Target, the serine/threonine-protein kinase RsbW from Saccharopolyspora: MTEGAAASPEESTVVEIRIAARPGQLPVLRAVVGDLAMRSDFDVDAIADLRLAVEEACASLVQLAQPGSWLSCQLSSDAVQFAMTAEVESADGAGPRTDTFSWRVLTALADKVSTEVVAVHPGSDHLVRIELIKTRTVGP

Starting minibinder: SDEEREEIVEGLPEVETPTNVEAFARYLKKEGMDFAFQLDVLRQLLEAISNPEIREVVRQKIAEVEEAERRAQ

Folding the sequences together gives this model.
């Protein structure tokens, strides 16, 4: 039966979340990631990989975050890919180290991971950002 | 490659949390490491970790690799 408000099956779903930059808040993010990926028909293994990759990425940002600050995430998912952009305010302008084994593990769980550090205003030293993309595998 | 294997062993100190262990085990599989190597590095990790919770996660991953090895004979 055709639904009266049927959305295009390929429209992306976008969620924006702001949580305290603390490890104890990451389960909320994991839950949202799992739900979005499932709704976009990622397979079980890809969903598991995404949840681990997002947790690893956001844990590294939390370690860099100024005390009492926020982790801000934009999550999107559609028929083609899942994407996250996450950021914290940090006093450390170097950002996450990308020459580590941990970074290599992270990039193996997703399809693309990148990072950026931006000096945006006088009251905050830097915004540290991670972008993560996982492409949905389409079967025959 | 031998170089990739050495880099993995050198990275073991970075594996510090239960989630890190899960990600590491997943990484070994996705990178196509043979079962003998996966078991070797997971056992090295187990010897390096004192936290009981994390040790149990490592043991679970070892058991999973051993079962996968048996099924692949």
């Amino acid at each position: 039966m055709t639904e009266g408000a049927a959305a295009s099956p390929e429209e992306s779903t976008v969620v924006e979340i702001r949580i305290a930059a603390r490890p104890g808040q990451l389960p909320v993010l994991r839950a949202v990631v799992g739900d979005l990926a499932m709704r976009s028909d990622f397979d079980v293994d890809a969903i598991a990989d995404l949840r681990l990759a997002v947790e690893e990425a956001c844990a590294s940002l939390v370690q860099l975050a100024q005390p009492g600050s926020w982790l801000s995430c934009q999550l999107s998912s559609d028929a083609v890919q899942f994407a996250m952009t996450a950021e914290v305010e940090s006093a450390d302008g170097a950002g996450p180290r990308t020459d580590t084994f941990s970074w290599r593990v992270l990039t193996a769980l997703a399809d693309k991971v990148s990072t950026e550090v931006v000096a945006v205003h006088p009251g905050s030293d830097h915004l540290v950002r991670i972008e993560l993309i996982k492409t949905r595998t389409v079967g025959p | 490659s031998d170089e990739e294997r050495e880099e993995i062993v050198e990275g073991l100190p970075e594996v510090e949390t239960p989630t890190n262990v899960e990600a590491f085990a997943r990484y070994l599989k996705k990178e196509g490491m043979d079962f003998a190597f996966q078991l070797d590095v997971l056992r090295q990790l187990l010897e390096a970790i004192s936290n009981p919770e994390i040790r149990e996660v490592v043991r679970q991953k070892i058991a999973e690799v051993e079962e996968a090895e048996r099924r692949a004979q």

All structures and binding effects here are computed, not measured.

## Design 1: E22R and Y27L

The starting binder is the first template, the design to beat. On its helix 2, E22 rests against target L52, while Y27 lies across target F101, R104, V105 and A108 and hydrogen-bonds to R104. Together, E22R and Y27L greatly weaken predicted binding. R22 only grazes L52, L27 only brushes F101 and A108, and binder E14 loses its hydrogen bonds to target S102. Leucine probably covers too little of the patch, though either substitution could be responsible.

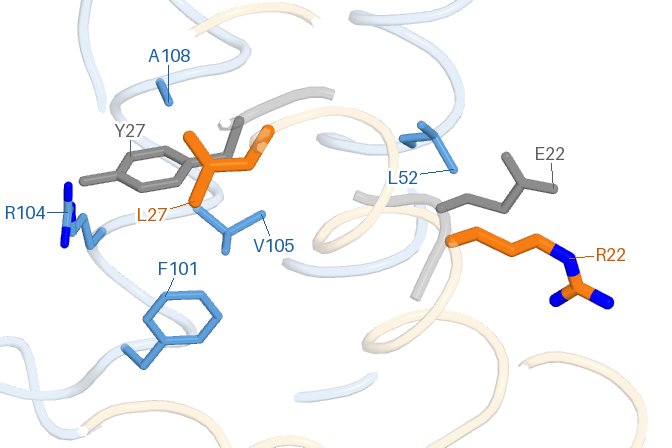
Y27L and E22R near target L52, F101, R104, V105 and A108, with old side chains gray, new ones orange and target residues blue. Each close-up shows one of several predicted models, with close polar atoms joined by dashes; some don't hold up in repeat predictions, and the text doesn't count them.

## Design 2: E22R and R26K

E22R now accompanies a substitution at R26, which forms a salt bridge with target D49 and touches L109. This variant is predicted to be a much weaker binder than the template. It cannot be placed reliably on the target, so its contacts offer no explanation.

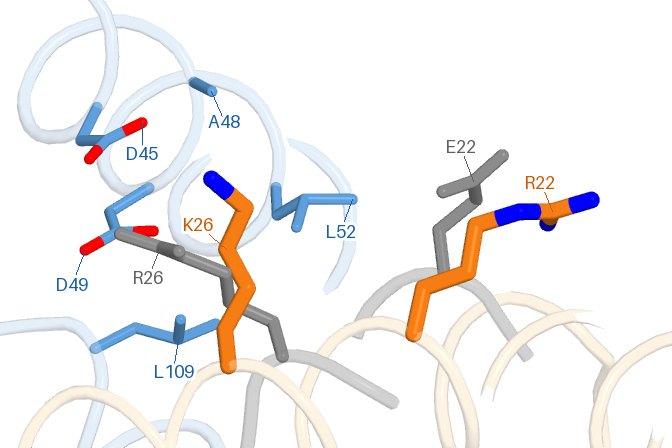
R26K and E22R near target D49, L52 and L109.

## Design 3: E14D and E31Q

Binder E14, on helix 1, touches target T100 and F101 and hydrogen-bonds to the F101 and S102 backbone and to the S102 side chain. E31 just reaches target A108. If you make E14D and E31Q, predicted binding goes down sharply. Q31 still skims A108, but D14 loses T100 and keeps only part of the hydrogen bonding. Aspartate may be too short, although its effect is not isolated.

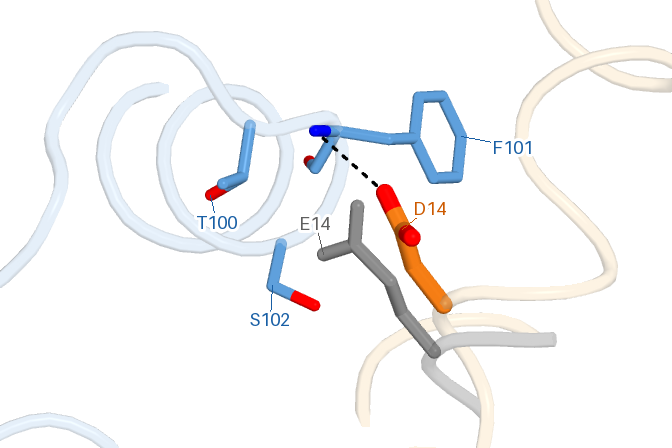
E14D beside target T100, F101 and S102.

## Design 4: Y27Q

This substitution replaces the binder ring that spans target F101, R104, V105 and A108. With Y27Q, the modelled hold on the target loosens greatly, and no dependable bound structure emerges. A flexible polar side chain is presumably a poor cover for this largely nonpolar patch.

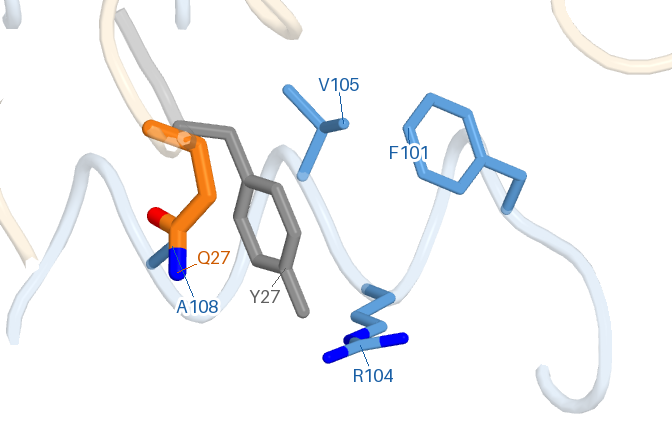
Y27Q beside target F101, R104, V105 and A108.

## Design 5: E7Q

On binder helix 1, E7 lies against target R104 in a salt bridge. Predicted binding under E7Q is essentially preserved. Q7 keeps the contact through a hydrogen bond, suggesting that the charge is dispensable. The template stays unchanged.

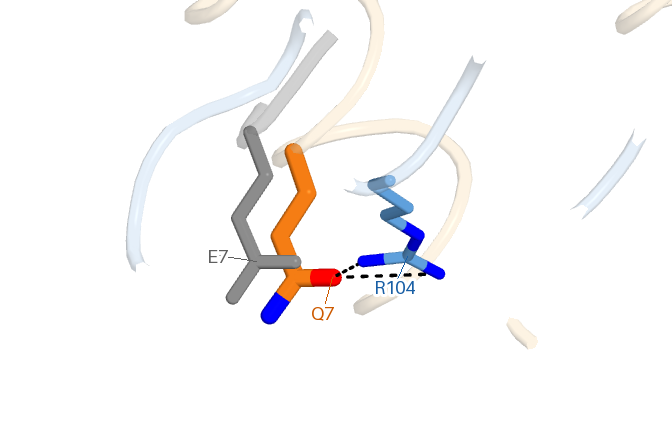
E7Q beside target R104.

## Design 6: E7D and K30A

Binder E7 pairs with target R104. K30, on helix 2, pairs with target D49, touches L109 and sits near the like-charged K134. The binder bearing E7D and K30A falls far below the template in the predictions. Its placement is uncertain, but shortening both side chains plausibly costs both salt bridges.

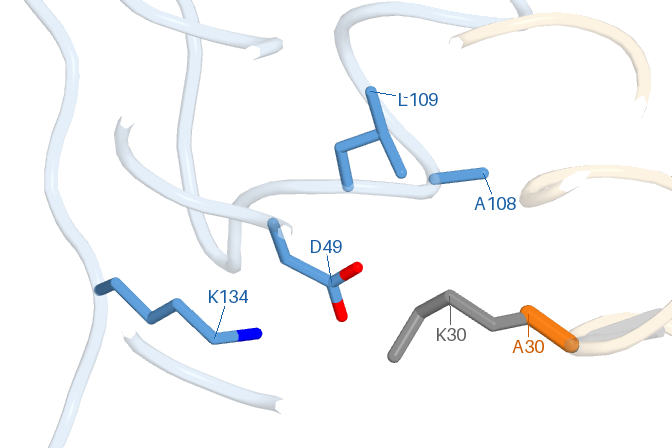
K30A near target D49, A108, L109 and K134.

## Design 7: E14A and K30Y

Binder E14 hydrogen-bonds to target F101 and S102, while K30 meets D49 and L109. Combining E14A and K30Y greatly weakens predicted binding. A14 retains only a faint contact with S102. Y30 hydrogen-bonds to D49 but gives up the salt bridge and L109. Either loss could account for the drop.

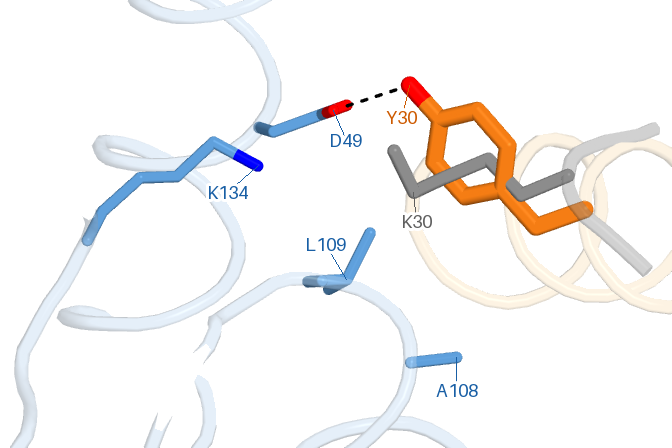
K30Y near target D49, A108, L109 and K134.

## Design 8: E7K and K30D

These substitutions reverse the binder charges facing target R104 and D49. The variant is expected to bind far more weakly than the template. Its position on the target is unresolved, but repulsion at either former salt bridge is a reasonable explanation.

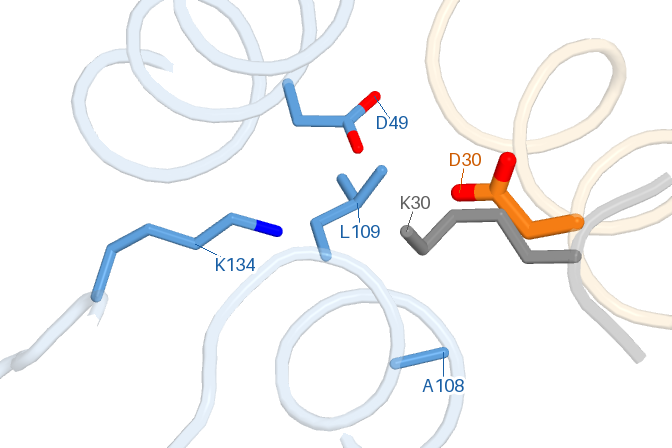
K30D near target D49, A108, L109 and K134.

## Design 9: V15M

V15, in the binder loop after helix 1, makes no lasting contact with the target. If you make V15M, predicted binding goes up. M15 reaches target F101, probably because its longer, flexible side chain can add nonpolar contact with the ring. This design becomes the template.

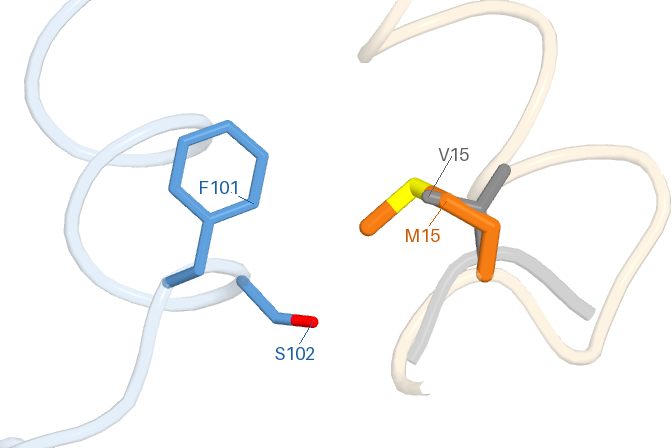
V15M near target F101 and S102.

## Design 10: F24V and R26T

On the template's helix 2, F24 touches target F101, and R26 pairs with D49 and leans on L52. With F24V and R26T, the computed hold loosens greatly. No trustworthy complex results. Both replacements are short and β-branched, so they may miss their partners or destabilize the helix.

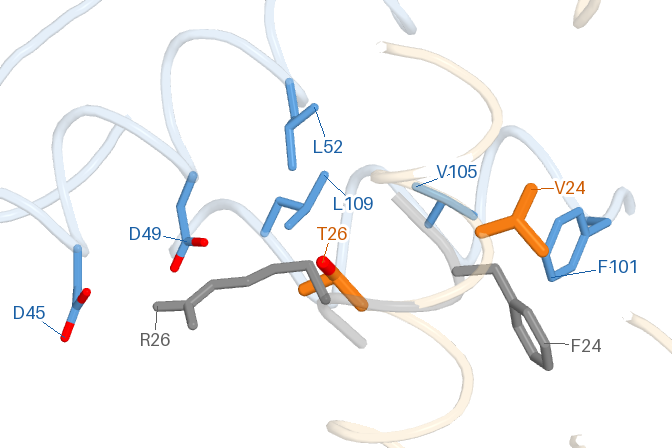
R26T and F24V near target D49, L52 and F101.

## Design 11: F24L and R26H

The same binder positions, facing target F101 and D49, receive leucine and histidine. Predicted binding under F24L and R26H is severely impaired. L24 still meets F101, and H26 touches L52 and L109, but a hydrogen bond replaces the D49 salt bridge, and binder K30 slips off L109. Losing the charge or the phenyl ring could each matter.

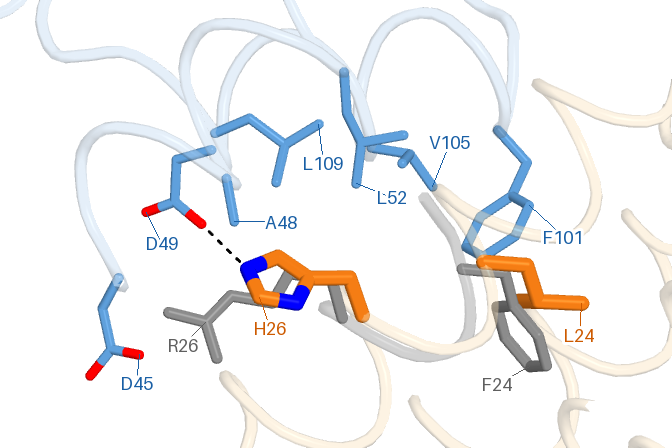
R26H and F24L near target D49, L52, F101 and L109.

## Design 12: I8V and Y27F

Binder I8, on helix 1, touches target F101. Y27 covers F101, V105 and A108 and hydrogen-bonds to R104. The binder bearing I8V and Y27F is predicted to outperform the template. V8 keeps its contact, and F27 lies against the whole patch, including R104, without the hydrogen bond. Binder E31 gains a salt bridge with R104, and E7 reaches F101. The ring therefore seems more important than the hydroxyl, though neither substitution can be credited alone. Both join M15 in the new template.

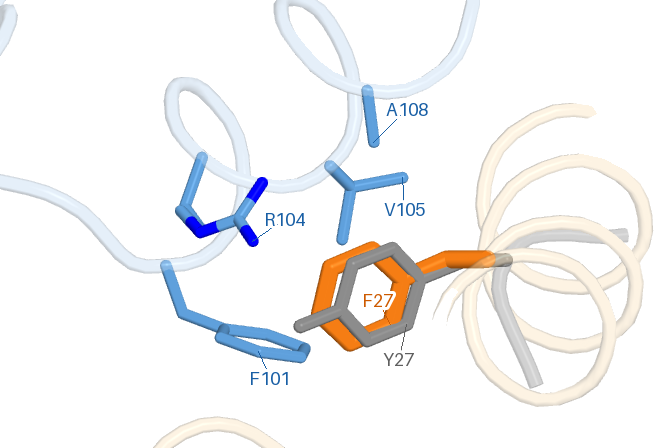
Y27F beside target F101, R104, V105 and A108.

## Design 13: N20Q

Early in binder helix 2, N20 hydrogen-bonds to target E56 through its backbone and side chain. N20Q leaves predicted binding about as it is. Q20 rests against E56 without those bonds, and binder A23 loses touch with E56, so these interactions appear to contribute little or be replaceable. The template keeps N20.

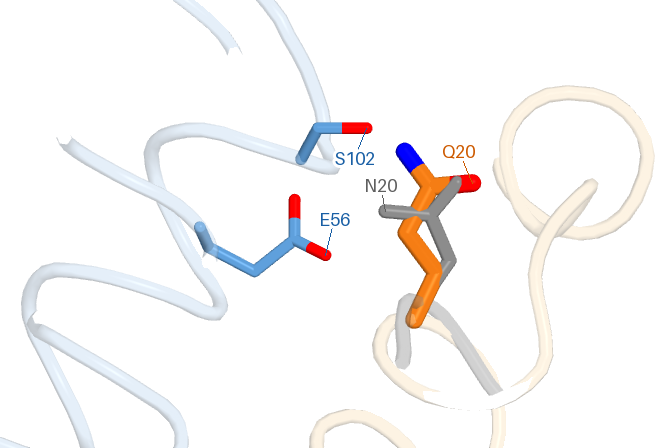
N20Q near target E56 and S102.

## Design 14: E47A

E47, on binder helix 3, has no persistent target contact. The E47A variant is predicted to bind about as well as the template. A47 is likewise away from the interface, which probably explains the indifference. The substitution is not kept.

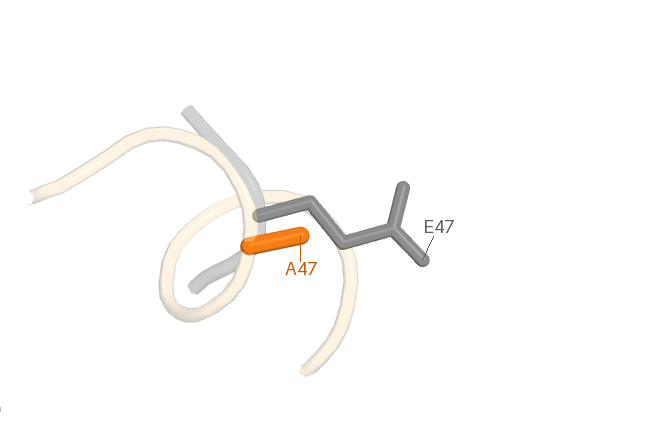
E47A, with no target residue close enough to be drawn.

## Design 15: E14Q

Binder E14 sits against target T100 and F101 and hydrogen-bonds to F101 and S102. If you make E14Q, predicted binding goes down. Q14 keeps the hydrogen bonds but loses T100. Since the length is unchanged, charge may matter: a carboxylate suits the backbone NH groups exposed where a target helix begins.

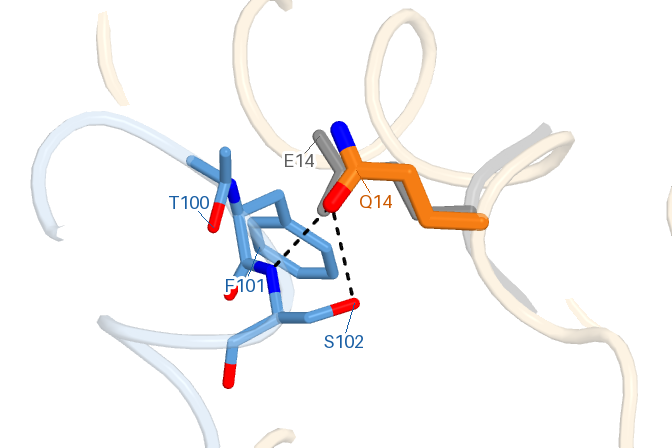
E14Q beside target T100, F101 and S102.

## Design 16: G11L

G11, on binder helix 1, makes only glancing contact with target F101. With G11L, the modelled hold loosens greatly. L11 meets F101, but binder E7 and V8 lose it, and E14 loses its bond to the S102 backbone. A new hydrogen bond from R26 to the target D45 backbone does not compensate. Leucine likely crowds helix 1 out of position.

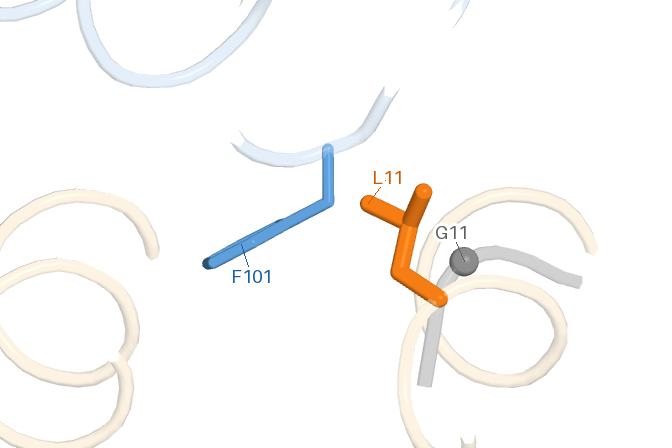
G11L beside target F101.

## What the target wants

The best design overall is design 12, carrying I8V, V15M and Y27F: SDEEREEVVEGLPEMETPTNVEAFARFLKKEGMDFAFQLDVLRQLLEAISNPEIREVVRQKIAEVEEAERRAQ

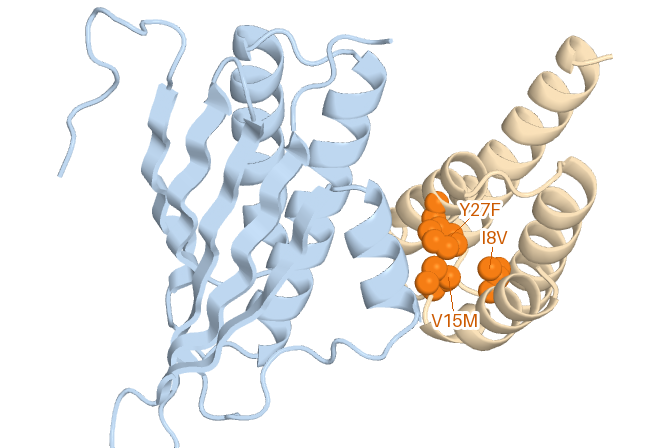
The final complex, with the target pale blue, the binder pale orange and side chains that differ from the start as orange spheres.

The predictions favor surrounding target F101 with nonpolar side chains, supplied here by binder V8, M15, F24 and F27, while leaving room at G11. Position 27 does best with an aromatic ring spanning target F101, R104, V105 and A108. Glutamate is preferred at 14, hydrogen-bonding to target F101 and S102.

The models also favor retaining binder R26 and K30 opposite target D49 and L109, and E22 beside L52, although these were only changed in paired substitutions. Binder T19 and N20 meet target E55 and E56, and E31 pairs with R104. Glutamine is tolerated at 7 and 20, as is alanine at 47.

The predictions argue against bulk at 11, shortening or neutralizing E14, losing the ring at 27, and removing or reversing the positive charges that face target D49.